Nanobody design against a YdhR family protein

The target is a YdhR family protein from Paraburkholderia saeva: MIGVFVTFRYGDNFDERAVRKIAETARGKFEVMPGLRSKAFTFNSGKREATNFYVWESEDAAKAFFIDELLDRVTGLYGVRPDVEFVQIAALVENAPQSHRPRVSPSARRTGASPCPRPARMRRGRRPGRPAETGIAARAVTWRGHTTGLC

The starting nanobody, numbered sequentially along its chain, is: QVQLVESGGGLVQAGGSLRLSCAASGRTSSILYSAWFRQAPGKEREFVAAVYRGGNTLYADSVKGRFTISRDNAKNTVFLQMNSLKPEDTAVYYCAASGLDDDSPLSLFSDYWGQGTQVTVSS

Computed backbone of the complex, before any changes:
């Protein structure tokens, strides 16, 4: 596994709504991206930057994606050339989402609530992902023609 | 601006082999990766294999060691060699591609899909 940080330093051109919208519209594209294990779309309004973090299955897969032609097109689309940094991953921890939350305060109580989310209802069209279990299924369902150029 | 046409599907006995082809036409130089997906009746579409422009290949765990994806750049054709076929490989197989598209100033990628080809593996 390898990590990749991709940082867009917008400066005065930073627009939080645009950055959020880019992430929302591109989610489905990256859910089916071959060799991609996960991607977090992040931003820091104080620094006026967006930093995306990728986890790739291999360095070869990541380098096959981050070719100069892609970076050039991303630069044209967003008006800034991103910094791309490859990092070694010492450990990756993925926790399963909780299926229940007690409505009563903290602690180890296990009270089932009626509105306990049914994974089926949330899994199909809304959540990007319970991919921790079978990311393949989410990838297969959500590969779409909606693109907004989201490196 | 890319058209994909699959061929090579059919009926085969368990343990047999098939070779699927996906011929691409149009702006094929923009393709970043090509992939095969499959969908069995009553199941969600699932990833099978992919090849990136640079030649890197990726496989689903269920097909590793049995299937091989390859590309013939001169013919703009991607192949899926399927060996040691099992009944659970029975599905419609779809070729897909994603291209770096500059026809729209707001898009980075365009996705293309073939029509699908049926693969049936009998016991």
């Amino acid at each position: 596994m390898i990590g990749v940080f991709v940082t867009f330093r917008y400066g005065d051109n930073f627009d939080e709504r645009a950055v959020r919208k880019i992430a929302e519209t591109a989610r489905g594209k990256f859910e089916v991206m071959p060799g991609l294990r996960s991607k977090a779309f992040t931003f820091n309004s104080g620094k006026r930057e967006a930093t995306n973090f990728y986890v790739w299955e291999s360095e070869d897969a990541a380098k096959a994606f981050f070719i100069d032609e892609l970076l050039d097109r991303v630069t044209g689309l967003y008006g800034v050339r991103p910094d791309v940094e490859f990092v070694q991953i010492a450990a990756l921890v993925e926790n399963a989402p909780q299926s229940h939350r007690p409505r009563v305060s903290p602690s180890a109580r296990r009270t089932g609530a009626s509105p306990c989310p049914r994974p089926a209802r949330m899994r199909r069209g809304r959540r990007p992902g319970r991919p921790a279990e079978t990311g393949i299924a989410a990838r297969a369902v959500t590969w779409r023609g909606h693109t907004t150029g989201l490196c | 601006q890319v058209q994909l046409v699959e061929s090579g599907g059919g009926l085969v006995q368990a343990g047999g082999s098939l070779r699927l082809s996906c011929a691409a036409s149009g702006r094929t130089s923009s393709i970043l990766y090509s992939a095969w997906f499959r969908q069995a009746p009553g199941k969600e579409r699932e990833f099978v294999a992919a090849v990136y422009r640079g030649g890197n290949t990726l496989y689903a765990d269920s097909v590793k060691g049995r299937f091989t994806i390859s590309r013939d750049n001169a013919k703009n054709t991607v192949f899926l060699q399927m060996n040691s076929l099992k009944p659970e490989d029975t599905a419609v197989y779809y070729c897909a591609a994603s291209g770096l598209d500059d026809d729209s100033p707001l898009s980075l990628f365009s996705d293309y899909w073939g029509q699908g080809t049926q693969v049936t593996v009998s016991s």

All structures and changes in binding described here are computed predictions, not measurements.

The starting design is the first incumbent, the design to beat. What does Tyr33→Leu do in its CDR1, where the tyrosine rests against the target's Pro34? Predicted affinity decreases sharply, and the replacement is dropped. No reliable binding arrangement emerges, so there are no new contacts to inspect. A flat aromatic ring may suit proline better than a branched side chain does.

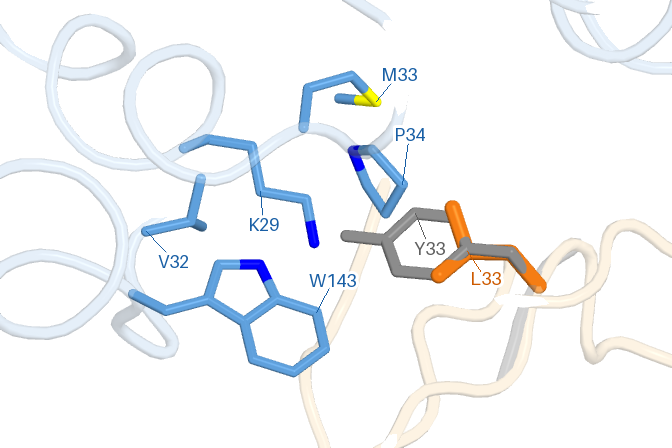
Tyr33→Leu is laid onto the earlier pose near target Lys29, Met33 and Pro34, with the old side chain gray, the new one orange and target residues blue. These views use one predicted model apiece and draw its polar contacts as dashes; some don't hold up in repeat predictions, and the text doesn't count them.

In CDR2, the binder's Asn56 touches target Asp60. How does Asn56→Val fare? It brings a large increase in predicted affinity and becomes the incumbent. Valine still meets Asp60 and also reaches target Ala64. A small nonpolar group probably covers this helix surface better than an amide, which is costly to strip of water.

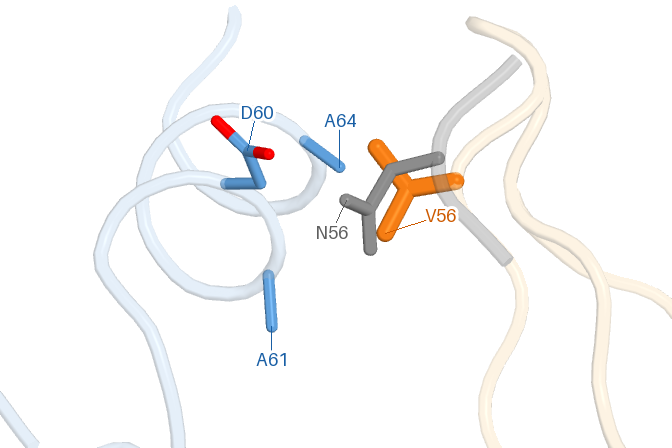
Asn56→Val is shown with target Asp60, Ala61 and Ala64.

The binder's Tyr33 contacts target Met33 and Pro34, while in CDR3 its Leu108 meets target Arg73, Val74 and Leu77 and its Asp111 forms a salt bridge with target Lys29. What follows from Tyr33→Ala, Leu108→Met and Asp111→Gly together? Predicted affinity decreases greatly, so the incumbent stands. The binder docks differently: Ala33 keeps only Pro34, Met108 lies against target Leu70 and Val74, and Gly111 cannot make the salt bridge. Losing the ring or the charge could each contribute.

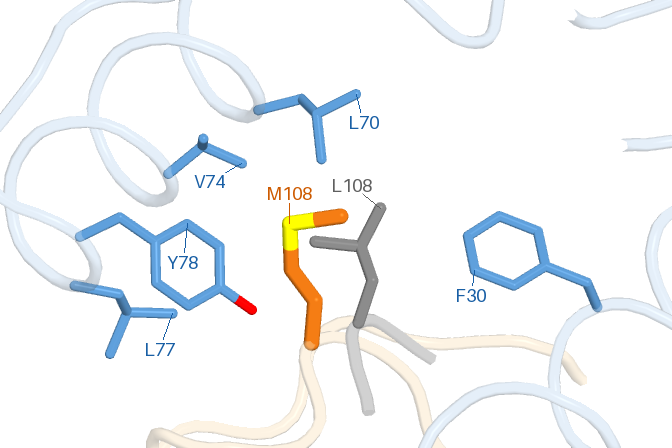
Leu108→Met is shown near target Leu70, Val74 and Leu77, with the old binder laid onto the new pose.

What about Tyr52→Asn in CDR2, where the tyrosine hydrogen-bonds to the backbone of target Pro34 and lies against Pro34, Ala64 and Phe65? The decrease in predicted affinity is large, and tyrosine stays. Asparagine keeps only a touch on Pro34, and as the binder moves, its Arg53 loses a salt bridge to target Glu69. The shorter side chain seems unable to span both loop and helix.

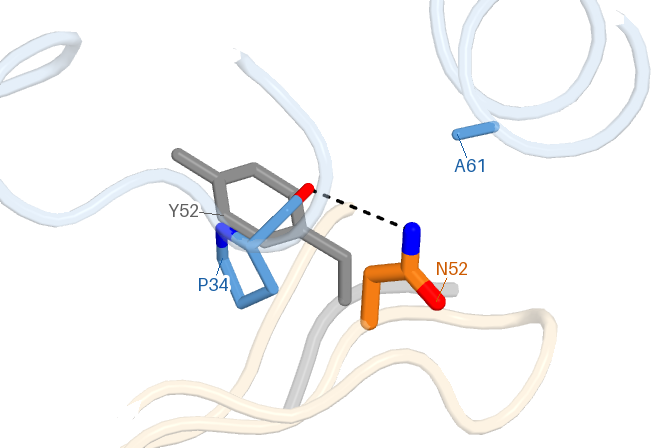
Tyr52→Asn is shown beside target Pro34 and Ala61, with the old binder laid onto the new pose.

The binder's Leu32 contacts target Phe65 and Ile67, its Val56 covers Asp60 and Ala64, and its Ser98 has no regular partner. Its Leu100 lies along target Glu69, Leu70 and Arg73, with a backbone hydrogen bond to the arginine. What do Leu32→Val, Val56→Asp, Ser98→Glu and Leu100→Phe do? Predicted affinity decreases steeply, and none is kept. The complex cannot be modelled reliably. Repulsion between the new Asp56 and target Asp60 is plausible, but this trial cannot single it out.

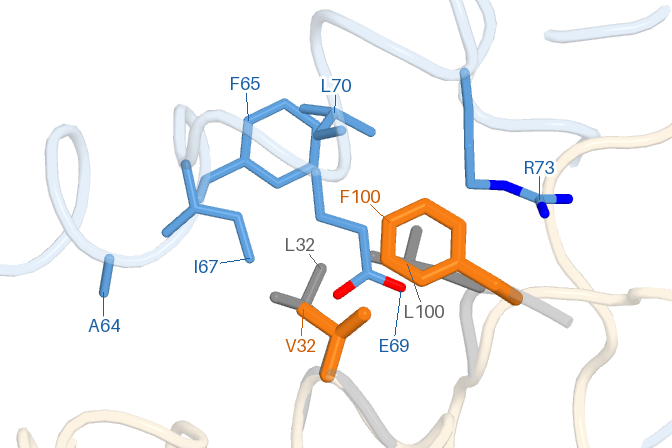
Leu100→Phe and Leu32→Val are laid onto the earlier pose near target Phe65, Ile67, Glu69, Leu70 and Arg73.

In CDR3, Leu100 lies along the target's Glu69 to Arg73 stretch, Asp102 grazes target Arg73, and Asp111 pairs with target Lys29. How do Leu100→Tyr, Asp102→Trp and Asp111→Tyr compare? The set is rejected after a large decrease in predicted affinity. Tyr100 keeps leucine's neighbors without the backbone hydrogen bond, Trp102 leans on Arg73, and Tyr111 meets target Val32 instead of Lys29. Removing acids beside positive target residues is a likely cost.

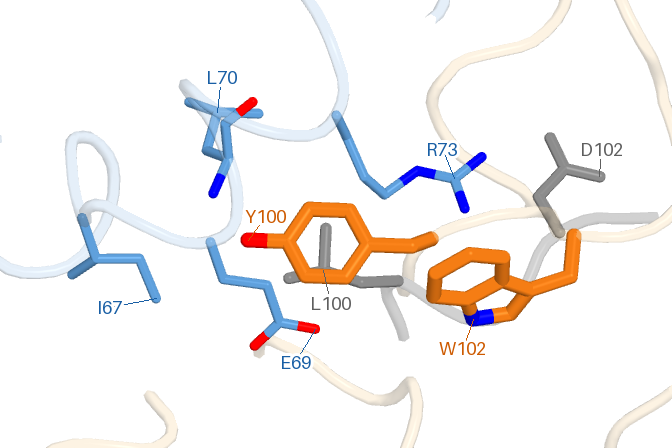
Leu100→Tyr and Asp102→Trp are shown with target Ile67, Glu69, Leu70 and Arg73.

What happens with Leu108→Arg alone, at the CDR3 position touching target Arg73, Val74 and Leu77? Predicted affinity decreases by a wide margin, leaving the incumbent in place. Arginine finds no lasting partner, and binder Asp111 slips away from target Lys29. A long positive side chain probably suits neither the nonpolar patch nor the arginine bordering it.

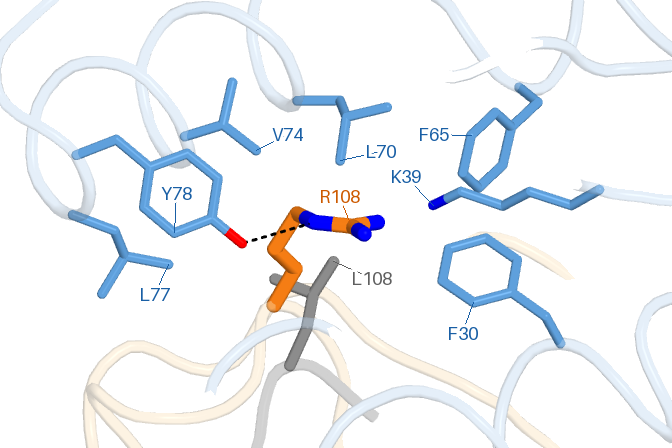
Leu108→Arg is shown near target Phe30, Leu70, Val74 and Leu77.

And Leu32→Val alone, where the CDR1 leucine contacts target Phe65 and Ile67? Predicted affinity decreases, and leucine is retained. Valine only brushes target Ala64, apparently too short to reach the hydrophobic pair. The binder resettles and its Asp102 gains a salt bridge to target Arg73, which does not make up the difference.

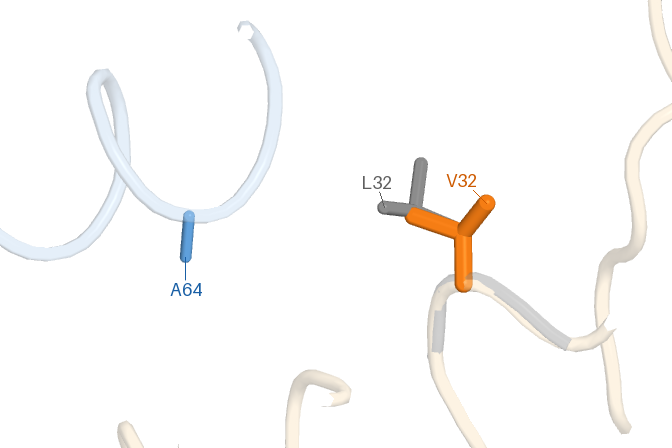
Leu32→Val is shown beside target Ala64, with the old binder laid onto the new pose.

In CDR2, Tyr52 spans target Pro34, Ala64 and Phe65, Val56 covers Asp60 and Ala64, and Leu58 meets Pro34 and Gly35. What results from Tyr52→Leu, Val56→Ile and Leu58→Ile, plus Leu100→Phe beside target Glu69, Leu70 and Arg73? There is a decrease in predicted affinity, so nothing carries forward. Leu52 loses Pro34 and the hydrogen bond, Ile56 loses Ala64, and Ile58 loses Gly35, although Phe100 adds target Ile67. A looser CDR2 fit may outweigh that addition.

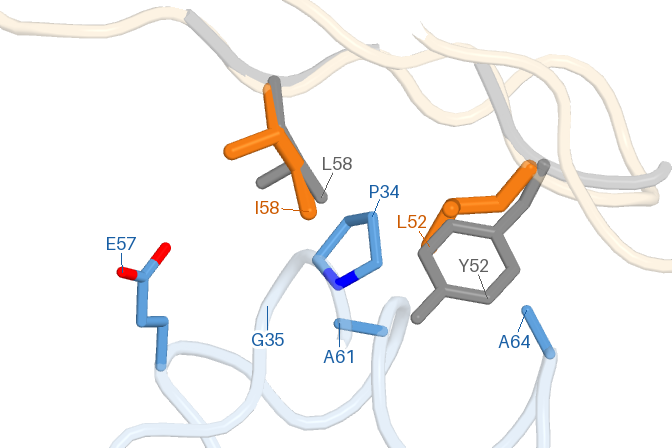
Tyr52→Leu and Leu58→Ile are shown near target Pro34, Gly35, Ala61 and Ala64, with the old binder laid onto the new pose.

Ser110 in CDR3 makes no consistent contact with the target. What does Ser110→Pro do? Predicted affinity decreases drastically, and serine remains. Proline makes no consistent contact either, yet the binder docks in a different way. Contacts at this position do not explain the result; proline's constrained backbone may reshape the loop.

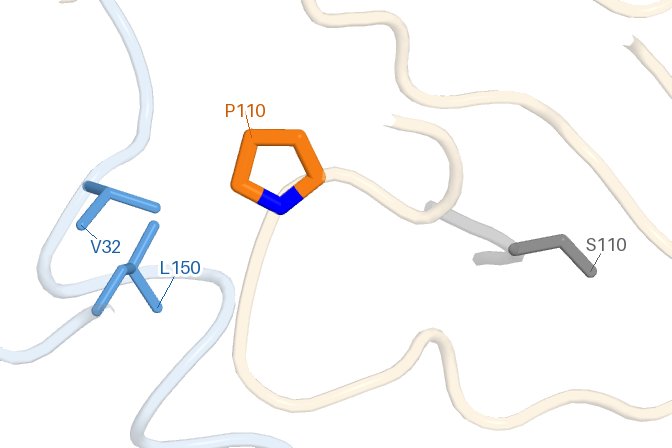
Ser110→Pro is shown near target Val32 and Leu150, with the old binder laid onto the new pose.

The binder's Leu32 touches target Phe65 and Ile67, its Arg53 pairs with Glu69, and its Leu100 hydrogen-bonds through the backbone to Arg73. How do Leu32→Val, Arg53→His and Leu100→Ile fare? A large decrease in predicted affinity rules them out. Val32 hardly reaches Phe65, His53 loses the salt bridge, and Ile100 keeps leucine's neighbors but not the hydrogen bond. Val32 is unfavorable alone, and the lost polar contacts probably add to the cost.

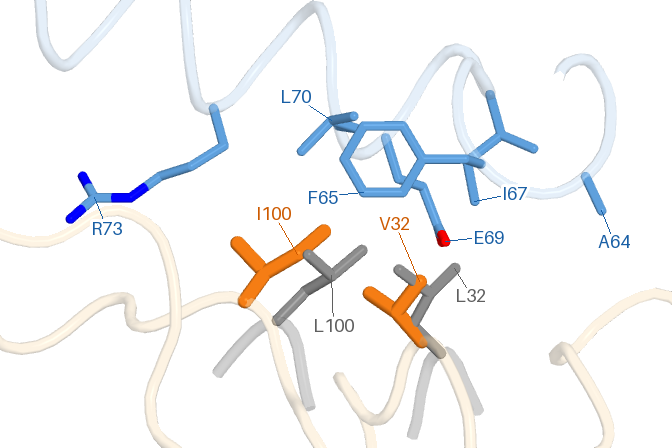
Leu100→Ile and Leu32→Val are shown with target Phe65, Ile67, Glu69, Leu70 and Arg73.

Gly54 in CDR2 has no regular partner, while in CDR3 Leu100 meets target Glu69, Leu70 and Arg73 and Leu108 meets Arg73, Val74 and Leu77. What comes of Gly54→Thr, Leu100→Phe and Leu108→Val? Predicted affinity increases, making this the incumbent. Thr54 reaches target Ala64, Phe100 adds Ile67 while giving up the backbone hydrogen bond, and Val108 keeps leucine's partners. Binder Asp102 pairs with Arg73, though Asp111 leaves target Lys29. Broader nonpolar coverage may help, but Phe100 also appears in rejected sets and cannot be credited alone.

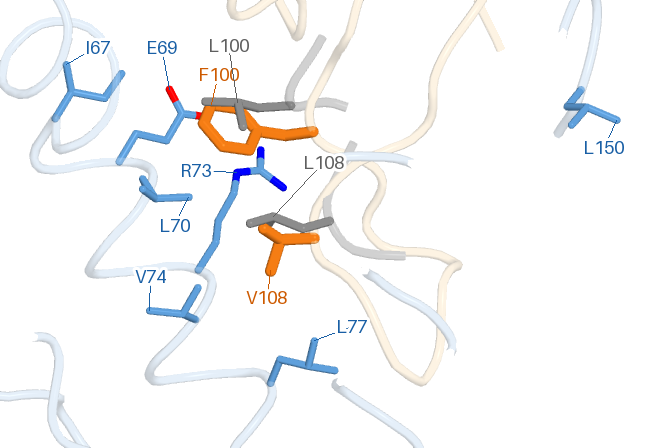
Leu108→Val and Leu100→Phe are shown with target Ile67, Leu70, Arg73, Val74 and Leu77.

In CDR1, Tyr33 rests on target Pro34 and Ala35 grazes it, while CDR3's Phe100 covers target Ile67, Glu69, Leu70 and Arg73. What do Tyr33→His, Ala35→Pro and Phe100→Tyr do? Predicted affinity decreases sharply, and all are discarded. His33 and Pro35 both contact Pro34, and Tyr100 hydrogen-bonds to Leu70's backbone. However, binder positions 32 and 100 both lose Ile67, and Val108 loses target Leu77. That lost hydrophobic contact may matter more than the new bond.

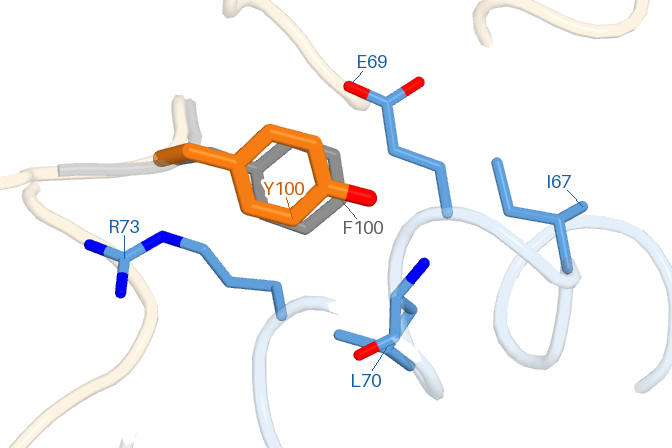
Phe100→Tyr is shown with target Ile67, Glu69, Leu70 and Arg73, with the old binder laid onto the new pose.

CDR3's Leu106 touches target Lys21 and Thr25 and makes a backbone hydrogen bond to Tyr78, while its Ser107 contacts target Lys29 and its Ser110 skims that lysine. What is the effect of Leu106→Asp, Ser107→Thr and Ser110→Val? Predicted affinity is essentially unchanged, and the incumbent stays. The new residues make little contact, and binder Val108 leaves its patch. New hydrogen bonds, from binder Tyr33 and Ser98 to Lys29 and from the Asp101 backbone to target Arg73, may offset those losses.

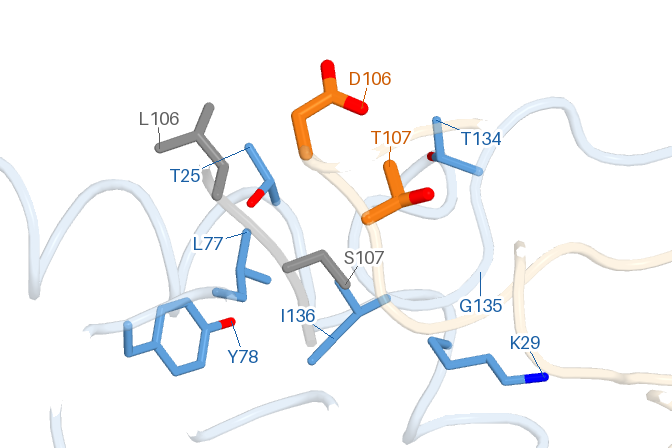
Leu106→Asp and Ser107→Thr are shown near target Thr25, Lys29, Leu77 and Tyr78.

Also in CDR3, Ser98 and Gly99 lack regular partners, Ser104 brushes target Leu77, and Leu106 meets target Lys21, Thr25 and Tyr78. How do Ser98→Gly, Gly99→Ala, Ser104→Asp and Leu106→Asp fare? They give an increase in predicted affinity and form the new incumbent. Asp104 makes a salt bridge with target Lys29, and Asp106 makes one with Lys21 while keeping the backbone bond to Tyr78. Binder Phe109 trades target Leu70 for Phe30 and Met33. Charge matching probably helps, but Asp106 finds no lysine in the previous trial, so the surrounding loop seems to matter, perhaps including the non-contacting Gly98 and Ala99.

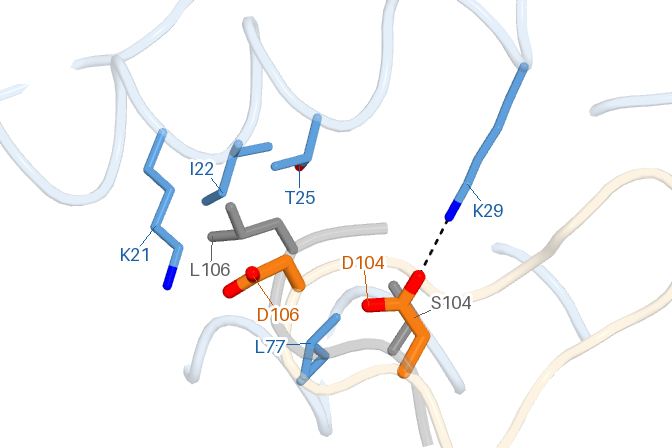
Leu106→Asp and Ser104→Asp are shown with target Lys21, Thr25 and Lys29.

The binder's Ala35 grazes target Pro34, its Pro105 grazes Leu77, and its Ser107 hydrogen-bonds to Lys29. What follows from Ala35→Ile, Pro105→Ile and Ser107→Asp? Predicted affinity decreases, and the set is left behind. Ile35 contacts Pro34, Ile105 still only skims Leu77, and Asp107 forms a salt bridge with Lys29. Yet binder Phe47 loses Pro34 and Asp106 loses its bond to target Tyr78, suggesting that the local gains disturb the wider fit.

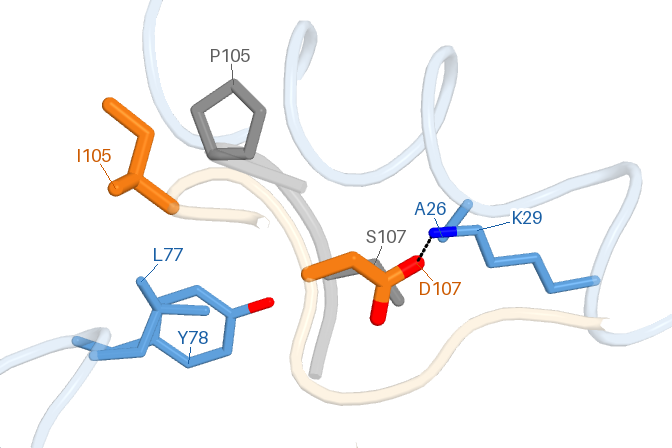
Ser107→Asp and Pro105→Ile are shown with target Ala26, Lys29, Leu77 and Tyr78.

The binder's Tyr33 rests on target Pro34, its Arg53 pairs with Glu69, and its Phe100 spans Ile67, Glu69, Leu70 and Arg73. What do Tyr33→Ile, Arg53→Leu and Phe100→Val do? The decrease in predicted affinity is large, and the incumbent holds. Ile33 touches Pro34 and target Trp143, but Leu53 forfeits the salt bridge and Val100 keeps only Leu70 and Arg73. Binder Tyr52 also loses its packing against Pro34, and Asp102 its salt bridge to Arg73. New CDR3 backbone bonds to Arg73 apparently cannot compensate.

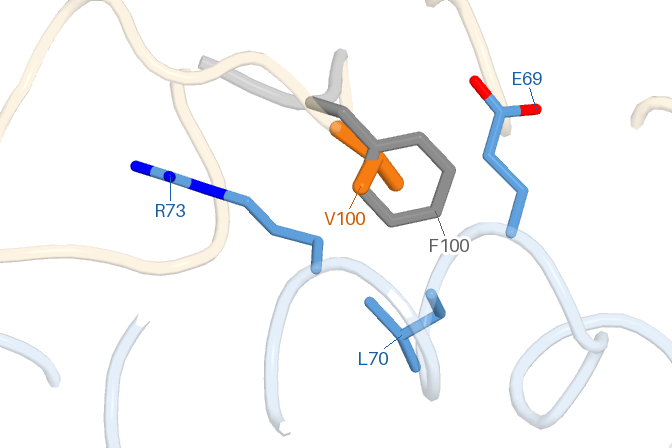
Phe100→Val is shown with target Glu69, Leu70 and Arg73, with the old binder laid onto the new pose.

The best design carries Gly54→Thr, Asn56→Val, Ser98→Gly, Gly99→Ala, Leu100→Phe, Ser104→Asp, Leu106→Asp and Leu108→Val. Its interface is confidently modelled, and its predicted affinity is far above that of the start. Its sequence is: QVQLVESGGGLVQAGGSLRLSCAASGRTSSILYSAWFRQAPGKEREFVAAVYRTGVTLYADSVKGRFTISRDNAKNTVFLQMNSLKPEDTAVYYCAAGAFDDDDPDSVFSDYWGQGTQVTVSS

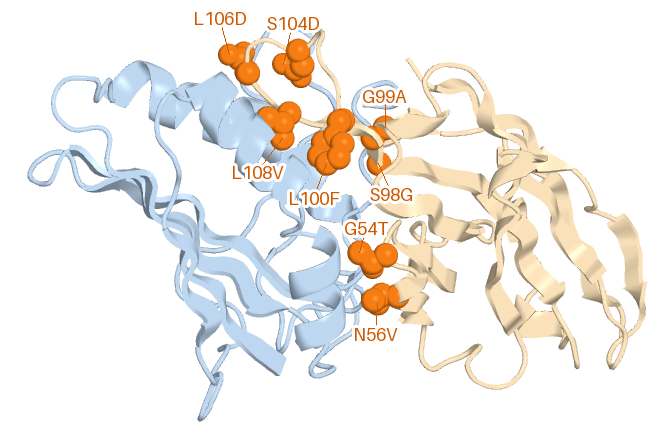
The final complex is shown with the target pale blue, the binder pale orange and the side chains that differ from the start as orange spheres.

Against this target, the predictions favor tyrosines at binder positions 33 and 52 around target Pro34, leucine at 32 to reach Phe65 and Ile67, and valine at 56 over Ala64. Single replacements support each of these. They also favor a nonpolar residue at 108 against target Val74 and Leu77. Thr54 and Phe100 extend the coverage, though their evidence comes from combined replacements, and binder Phe109, never varied, lies against target Phe30, Met33 and Phe65.

Around this core, the predictions favor matching charges, again on the evidence of combined replacements: binder Arg53 for target Glu69, and binder Asp102, Asp104 and Asp106 for target Arg73, Lys29 and Lys21. They disfavor smaller side chains at binder positions 32, 33 and 52, arginine at 108, proline at 110, and new contacts gained at the expense of the surrounding fit.